# A minibinder against ribosomal RNA small subunit methyltransferase D

The starting design is a 74-residue minibinder that lays its β-strands against ribosomal RNA small subunit methyltransferase D. All structures and outcomes here reflect what a prediction model makes of the interface, and none is an experimental measurement.

Target: MARRGSVRIVAGRWRGRRIPVPPAPGLRPTPGRLRETLFNWLGPGIEGARVLDAFAGSGALGLEAASRGAAFVLMLERDRRVAAHLRRQVEALGAGATVRVAAADALAWLRRPPDAAGGPFDLVFLDPPFGAGLMGPALARLAAGGWLAPGGRVYGEQPARAPLPELPAGWRIVRRSRAGDALGWLAEPPASRNGPEAQAGGTLPRD

Starting design: MKGSLSARTRRGNVVVADWEIVNGSTLFVEVYLDDEFLRIYRFFFRRVSRRRAEAIARRVLRAALARQNALEAR

Modelled complex:
């Protein structure tokens, strides 16, 4: 029975809190050094951001974002037991006004029309299971439109020895860093060309 | 404080709107189709009552139902 590790929140309102990693096969938290590097890249831009943690896992990325001042974090986790564990951690932190967890397959969810009330997102974390072939399809769905706010950015995490993904047209990797067997990168889509109203946020549905 | 509303599409699929008030001021409404998560809405108030949350969730449910009926008609 191998156990447990935990993820420590590094900065923000929950700095120093330890989040237990659930006993699930294949669950791999982002290395602490890579997580620190990511949030250094984001700097003050995390404050007030709407964040999608599409492959939430241990919650390391999404919970750190919320701790550092993100306005809203949606965590998707396909495994229902891991999602339930994450919900308990959100409750224990008292974070439920900022962080929500949904049991969902991220790729299937991204095929639907974008959720204007939950998005568009300023920041998307893509940390899919290594080797599952999910990065490319996830990037393609984000590029299809509606999921990213103007100026939105995407963090991706992959095996350190794997080639970088082919990015959607006009996207570019603006930062990258390696920690152990993982490579993290930050990508930016092309600058927005849309006029007013393209950024409409959550509103009460009319009917 | 929490609650749930549901309705069936014309083809019999179930749309659910689960709502929750957090800290008296933030209302979440989560929409499911046959237990699959579809959407989440977040609304801010100074204070929000159960009655107001249910009214909003009902409007969300009706919109989701109409959207799903249109998709199923294709």
């Amino acid at each position: 029975m191998a156990r447990r590790g935990s993820v420590r929140i590094v900065a923000g309102r929950w700095r120093g809190r330890r989040i237990p990693v659930p006993p699930a096969p294949g669950l791999r938290p982002t290395p602490g050094r890579l997580r620190e590097t990511l949030f250094n890249w984001l700097g003050p831009g995390i404050e007030g951001a709407r964040v999608l943690d599409a492959f939430a896992g241990s919650g390391a990325l999404g919970l750190e974002a919320a701790s550092r001042g993100a306005a809203f974090v949606l965590m998707l986790e396909r495994d229902r037991r891991v999602a339930a564990h994450l919900r308990r951690q959100v409750e224990a932190l008292g974070a439920g006004a900022t962080v929500r967890v949904a049991a969902a397959d991220a790729l299937a969810w991204l095929r639907r029309p974008p959720d204007a009330a939950g998005g568009p997102f300023d920041l998307v974390f893509l940390d899919p299971p290594f080797g599952a072939g999910l990065m490319g399809p996830a990037l393609a769905r984000l590029a299809a439109g509606g999921w990213l706010a103007p100026g939105g950015r995407v963090y991706g995490e992959q095996p350190a020895r794997a080639p970088l993904p082919e990015l959607p047209a006009g996207w570019r990797i603006v930062r990258r860093s390696r920690a152990g067997d993982a490579l993290g990168w930050l990508a930016e889509p092309p600058a927005s060309r849309n006029g007013p109203e393209a950024q409409a946020g959550g509103t009460l549905p009319r009917d | 404080m929490k609650g749930s509303l549901s309705a069936r599409t014309r083809r019999g699929n179930v749309v659910v709107a689960d709502w929750e008030i957090v800290n008296g001021s933030t209302l979440f409404v989560e929409v499911y189709l046959d237990d699959e998560f579809l959407r989440i809405y977040r609304f801010f108030f100074r204070r929000v009552s159960r009655r107001r949350a249910e009214a909003i969730a009902r409007r969300v449910l009706r919109a989701a139902l109409a959207r799903q009926n249109a998709l199923e008609a294709r």

Binder E20 and E30 form salt bridges with target R100, while binder V22, F28 and I40 cover the neighbouring target surface at F72, G96, A97 and R100. The binder's fourth strand runs from F37, beside target W109, to R42, beside target F72. Swap positions always refer to the binder.

## The fourth strand and its surroundings

The first candidate combines E to Q at position 20, L to F at position 38 and R to K at position 39. E20 pairs with target R100, L38 touches target R112 and makes a backbone hydrogen bond to W109, and R39 rests against target D115. It comes out far behind the start in the prediction, with no reliable placement on the target. Losing the salt bridge may contribute, but the swaps cannot be separated.

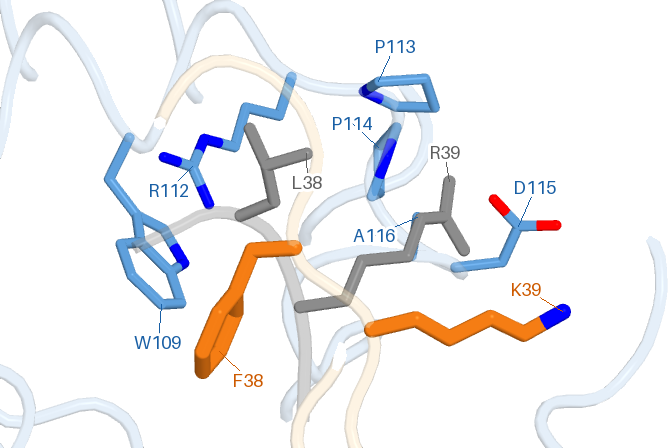
L to F at position 38 and R to K at position 39 near target W109, R112 and D115, with old side chains gray, new ones orange and target residues blue. These views use one predicted model apiece and draw its polar contacts as dashes; the text counts only contacts that most of the models share.

Next come Y to R at position 41, where the tyrosine touches target A117, and R to W at position 62, a helix site without a lasting target contact. The prediction puts this pair far behind and finds no convincing binding mode. Either swap could be responsible.

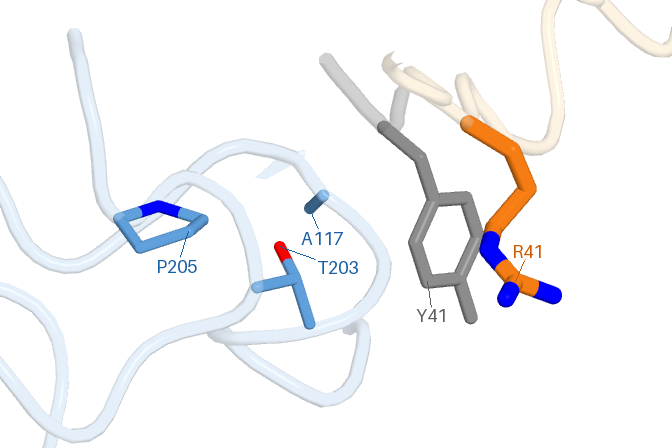
Y to R at position 41, with target A117, T203 and P205.

N to Q at position 23 lengthens a loop residue that only grazes target A97. The candidate comes out about level, so the start remains the running best. The glutamine brushes target G94 and A97, apparently too lightly to matter.

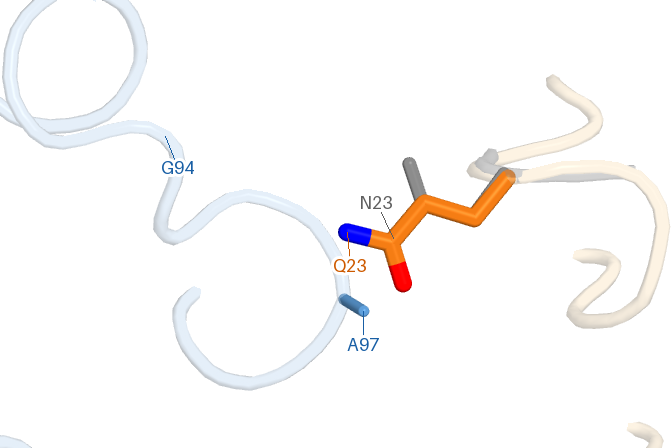
N to Q at position 23, with target G94 and A97.

Another candidate pairs E to G at position 36 with F to A at position 37. E36 skims target R112, whereas F37 lies against target L76, A102, A104 and W109. This one falls far behind, and its placement is uncertain. Alanine probably leaves the hydrophobic patch uncovered, although glycine could also loosen the strand.

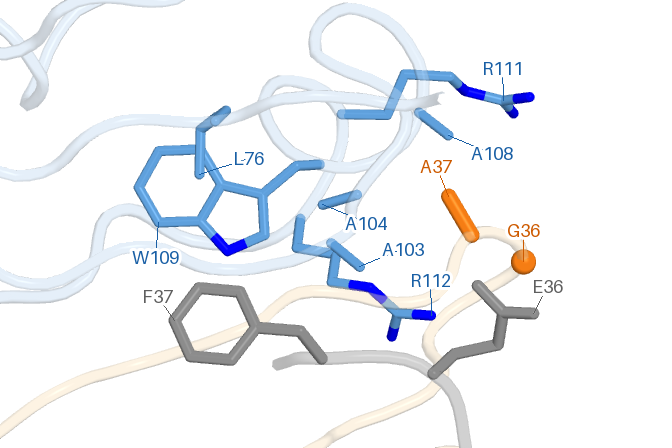
F to A at position 37 and E to G at position 36, laid onto the earlier design's pose near target L76, A104, W109 and R112.

F to I at position 37 alters the same contact, together with R to E at position 42 and F to L at position 43. R42 touches target F72 and hydrogen-bonds to the backbone of A71 and A97; F43 has no regular partner. The result lies far behind in the prediction, without a dependable pose. Glutamate cannot donate hydrogen bonds to backbone carbonyls as arginine can, which is one possible cause.

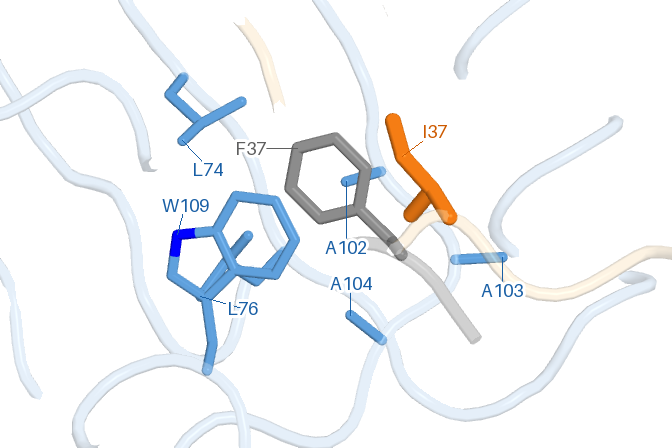
F to I at position 37, with target L74, L76, A102, A104 and W109.

## The loop at 23 and the strands near target F72

N to R at position 23 accompanies R to Q at position 42, replacing the light touch on target A97 and the arginine held by target A71, F72 and A97. The candidate comes out ahead and becomes the running best. R23 hydrogen-bonds to the backbone of target G94, despite the like charge of target R13 nearby. Q42 lightly touches target R50, F72, A97 and G202. The added hydrogen bond or the removal of positive charge near target R50 could explain the gain.

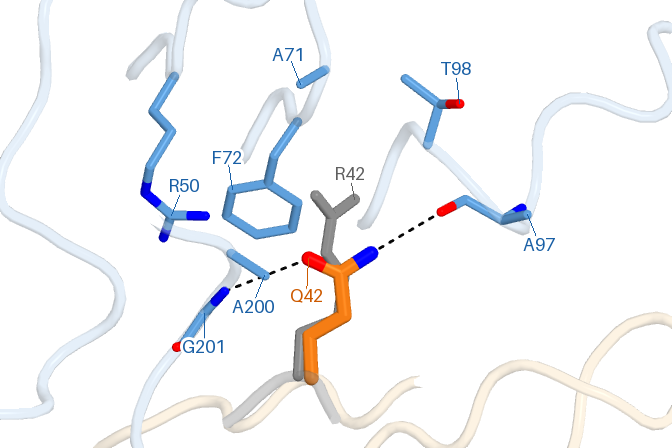
R to Q at position 42, with target R50, A71, F72 and A97.

On this background, a candidate makes F to Y at position 28, F to N at position 37 and I to Q at position 56. F28 contacts target F72, A97 and R100, F37 covers the patch by target W109, and I56 meets target L204. The prediction leaves it far behind, with no settled pose. Each swap puts a polar group into a greasy contact, plausibly at the cost of shedding water.

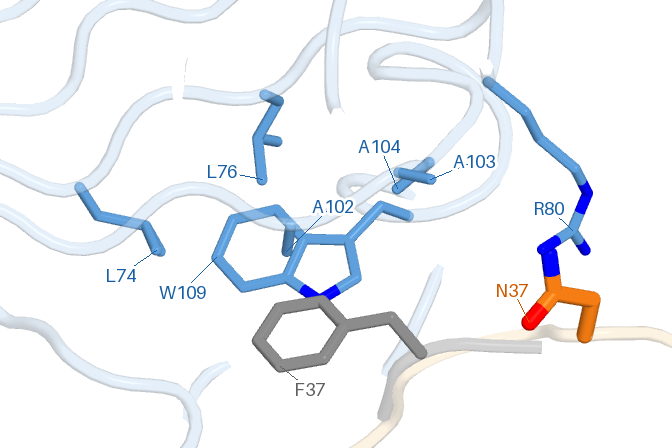
F to N at position 37, laid onto the earlier design's pose among target L74, L76, A102 and W109.

T to E at position 26 changes a third-strand residue with no persistent target contact. It comes out far behind, and the model no longer places the binder reliably. Contacts do not explain this, though glutamate generally suits a strand less well than branched threonine.

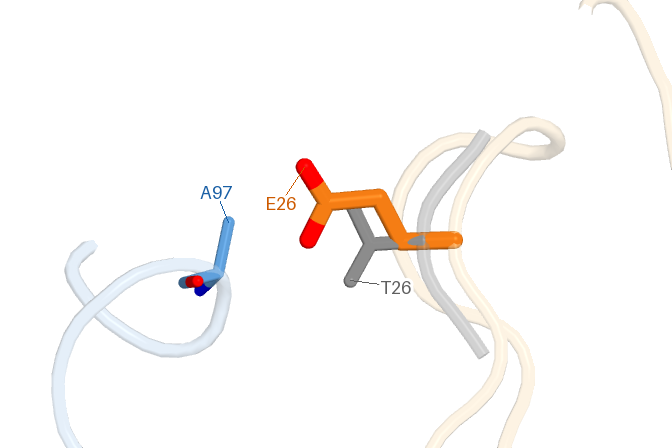
T to E at position 26, with target A97.

## The segment facing target D115 to A117

R to G at position 39 removes a side chain that now forms a salt bridge with target D115 and leans on A116. This candidate comes out far ahead in the prediction and is carried forward. G39 only brushes target W109, A116 and A117, but binder I40 gains a backbone-to-backbone hydrogen bond with target A117. Removing bulk likely lets the chains approach more closely, outweighing the lost salt bridge.

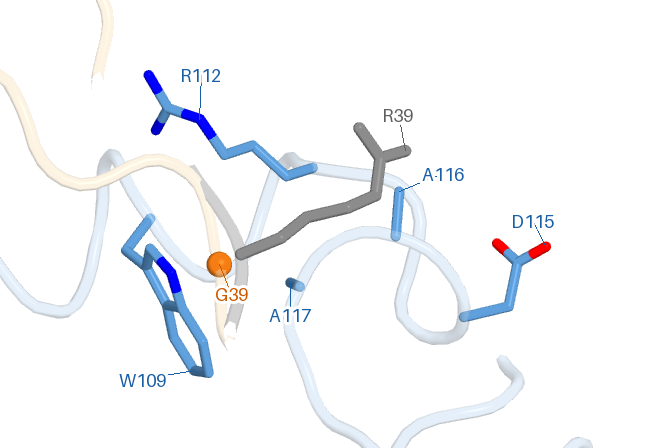
R to G at position 39, with target W109, D115, A116 and A117.

G to R at position 39 and Q to R at position 42 restore both arginines, alongside Y to S at position 41. Beforehand, G39 skims target W109, A116 and A117, Y41 touches target P205, and Q42 contacts target F72 and the backbone of G202. The combination lands far behind. R39 lies against target A116 and A117, and binder I40 loses its backbone bond, consistent with renewed crowding. R42 regains a bond to target A71 but sits near the like-charged R50, while S41 and the binder helix lose contact with target P205.

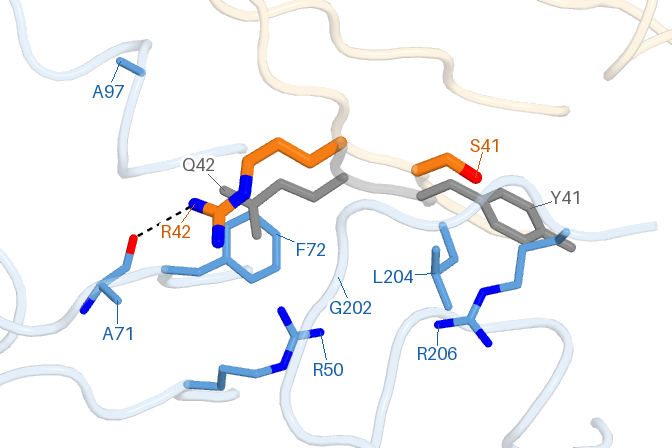
Q to R at position 42 and Y to S at position 41, with target R50, A71, F72 and G202.

## The rim of the interface

R to P at position 23 replaces the residue bonded to target G94, and R to A at position 62 trims one with no steady partner. The prediction shows essentially no change, and neither is kept. P23 merely grazes target A97, suggesting that the G94 bond adds little, perhaps because repulsion from target R13 offsets it.

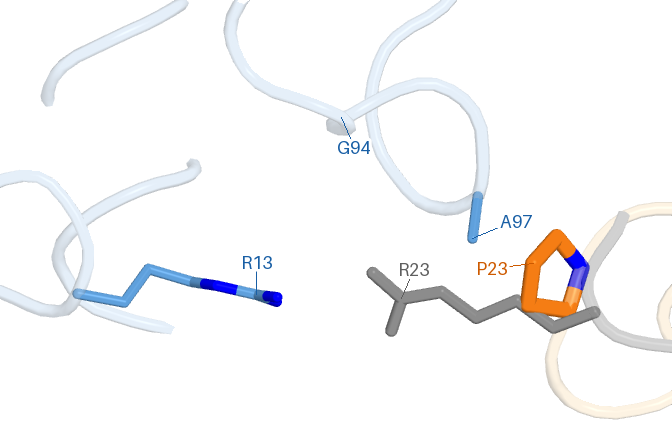
R to P at position 23, with target R13, G94 and A97.

A further candidate carries T to V at position 26, Y to I at position 41 and F to L at position 44. T26 just reaches target A97, Y41 touches target P205, and F44 has no regular contact. It comes out ahead, and all three swaps join the running best. V26 still only grazes target A97, and neither I41 nor L44 holds a target contact, but binder Q42 gains a hydrogen bond to the backbone of target A97. The benefit may be indirect, through strand geometry, and belongs to the group.

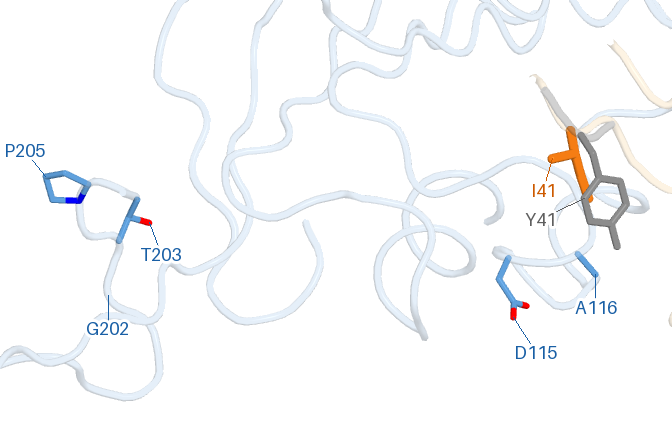
Y to I at position 41, with target D115, A116, G202 and P205.

R to D at position 11 changes a loop residue without a steady partner, while R to N at position 23 replaces the arginine bonded to target G94. The candidate finishes about even and is set aside. D11 finds no partner either, and N23 brushes target A97. The G94 bond again looks dispensable, hinting that position 42 mattered more in the earlier paired gain.

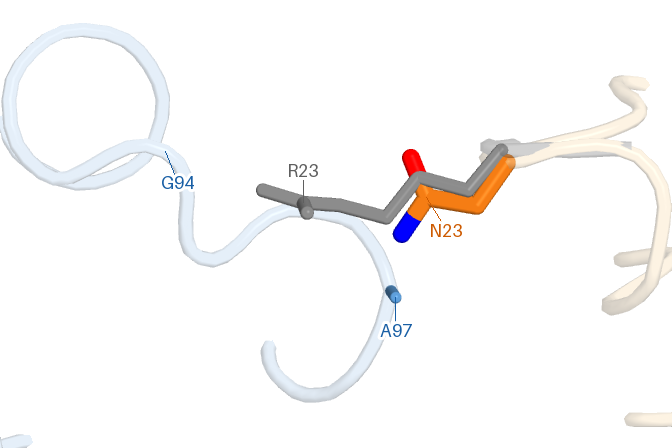
R to N at position 23, with target G94 and A97.

## The hydrophobic centre

V to I at position 22 enlarges a residue resting on target G96 and A97. With it comes I to H at position 40, where isoleucine contacts target L74 and R100 and bonds to the A117 backbone. The pair comes out far behind in the prediction, lacking a credible pose. Polar histidine may suit this surface poorly, or the extra bulk at position 22 may crowd the target loop.

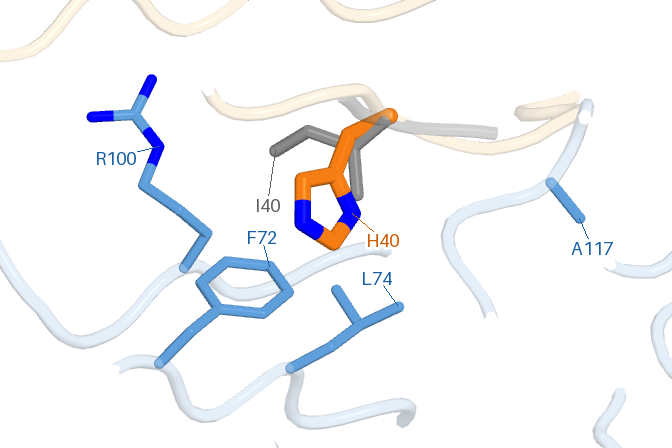
I to H at position 40, laid onto the earlier design's pose near target F72, L74, R100 and A117.

F to V at position 37 is paired with L to N at position 38. F37 spans target L74, L76, A102, A104 and W109, while L38 contacts target W109 and R112. The prediction has it roughly level, leaving the running best unchanged. V37 retains only target A102 and W109, and binder I40 loses its backbone bond, but N38 hydrogen-bonds to target R112 and I40 now reaches target A102. These gains may offset the losses, so an aromatic ring at position 37 is not essential in this setting.

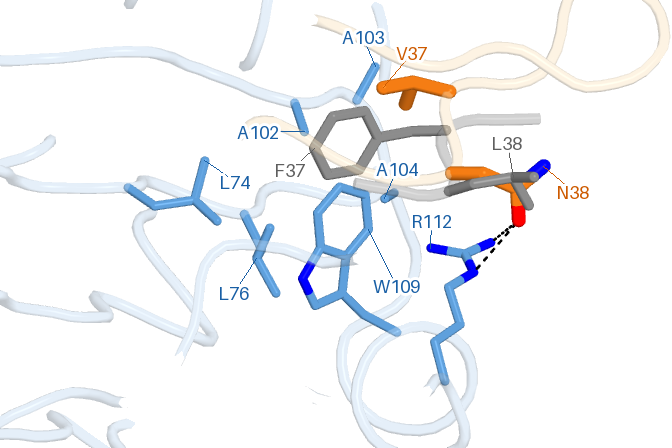
F to V at position 37 and L to N at position 38, with target L74, L76, A102, W109 and R112.

## What the target favors

The overall best design carries R23, V26, G39, I41, Q42 and L44. It comes out far ahead of the start, with a confidently predicted interface.

Final design: MKGSLSARTRRGNVVVADWEIVRGSVLFVEVYLDDEFLGIIQFLFRRVSRRRAEAIARRVLRAALARQNALEAR

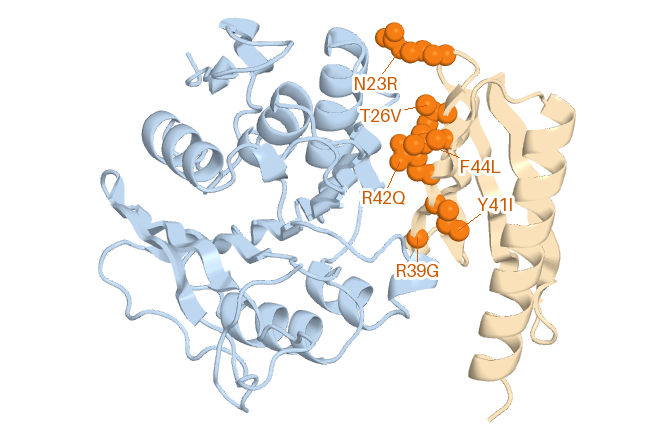
The final complex, with the target pale blue, the binder pale orange and side chains that differ from the start as orange spheres.

The predictions favor nonpolar binder residues at positions 22, 28, 37 and 40, covering the target from G96 and F72 across to W109. Binder E20 and E30 supply acidic partners for target R100, although neither is tested alone. The clearest single gain comes from glycine at position 39, which appears to make room beside target A116 and A117. Neutral glutamine at position 42 seems to suit the neighbourhood of target R50, and position 23 tolerates varied side chains.

The predictions disfavor arginine at position 39 and glutamate at position 26, where threonine or valine is accepted. Polar swaps at positions 28, 37 and 40 also look risky, though that evidence comes only from combined swaps.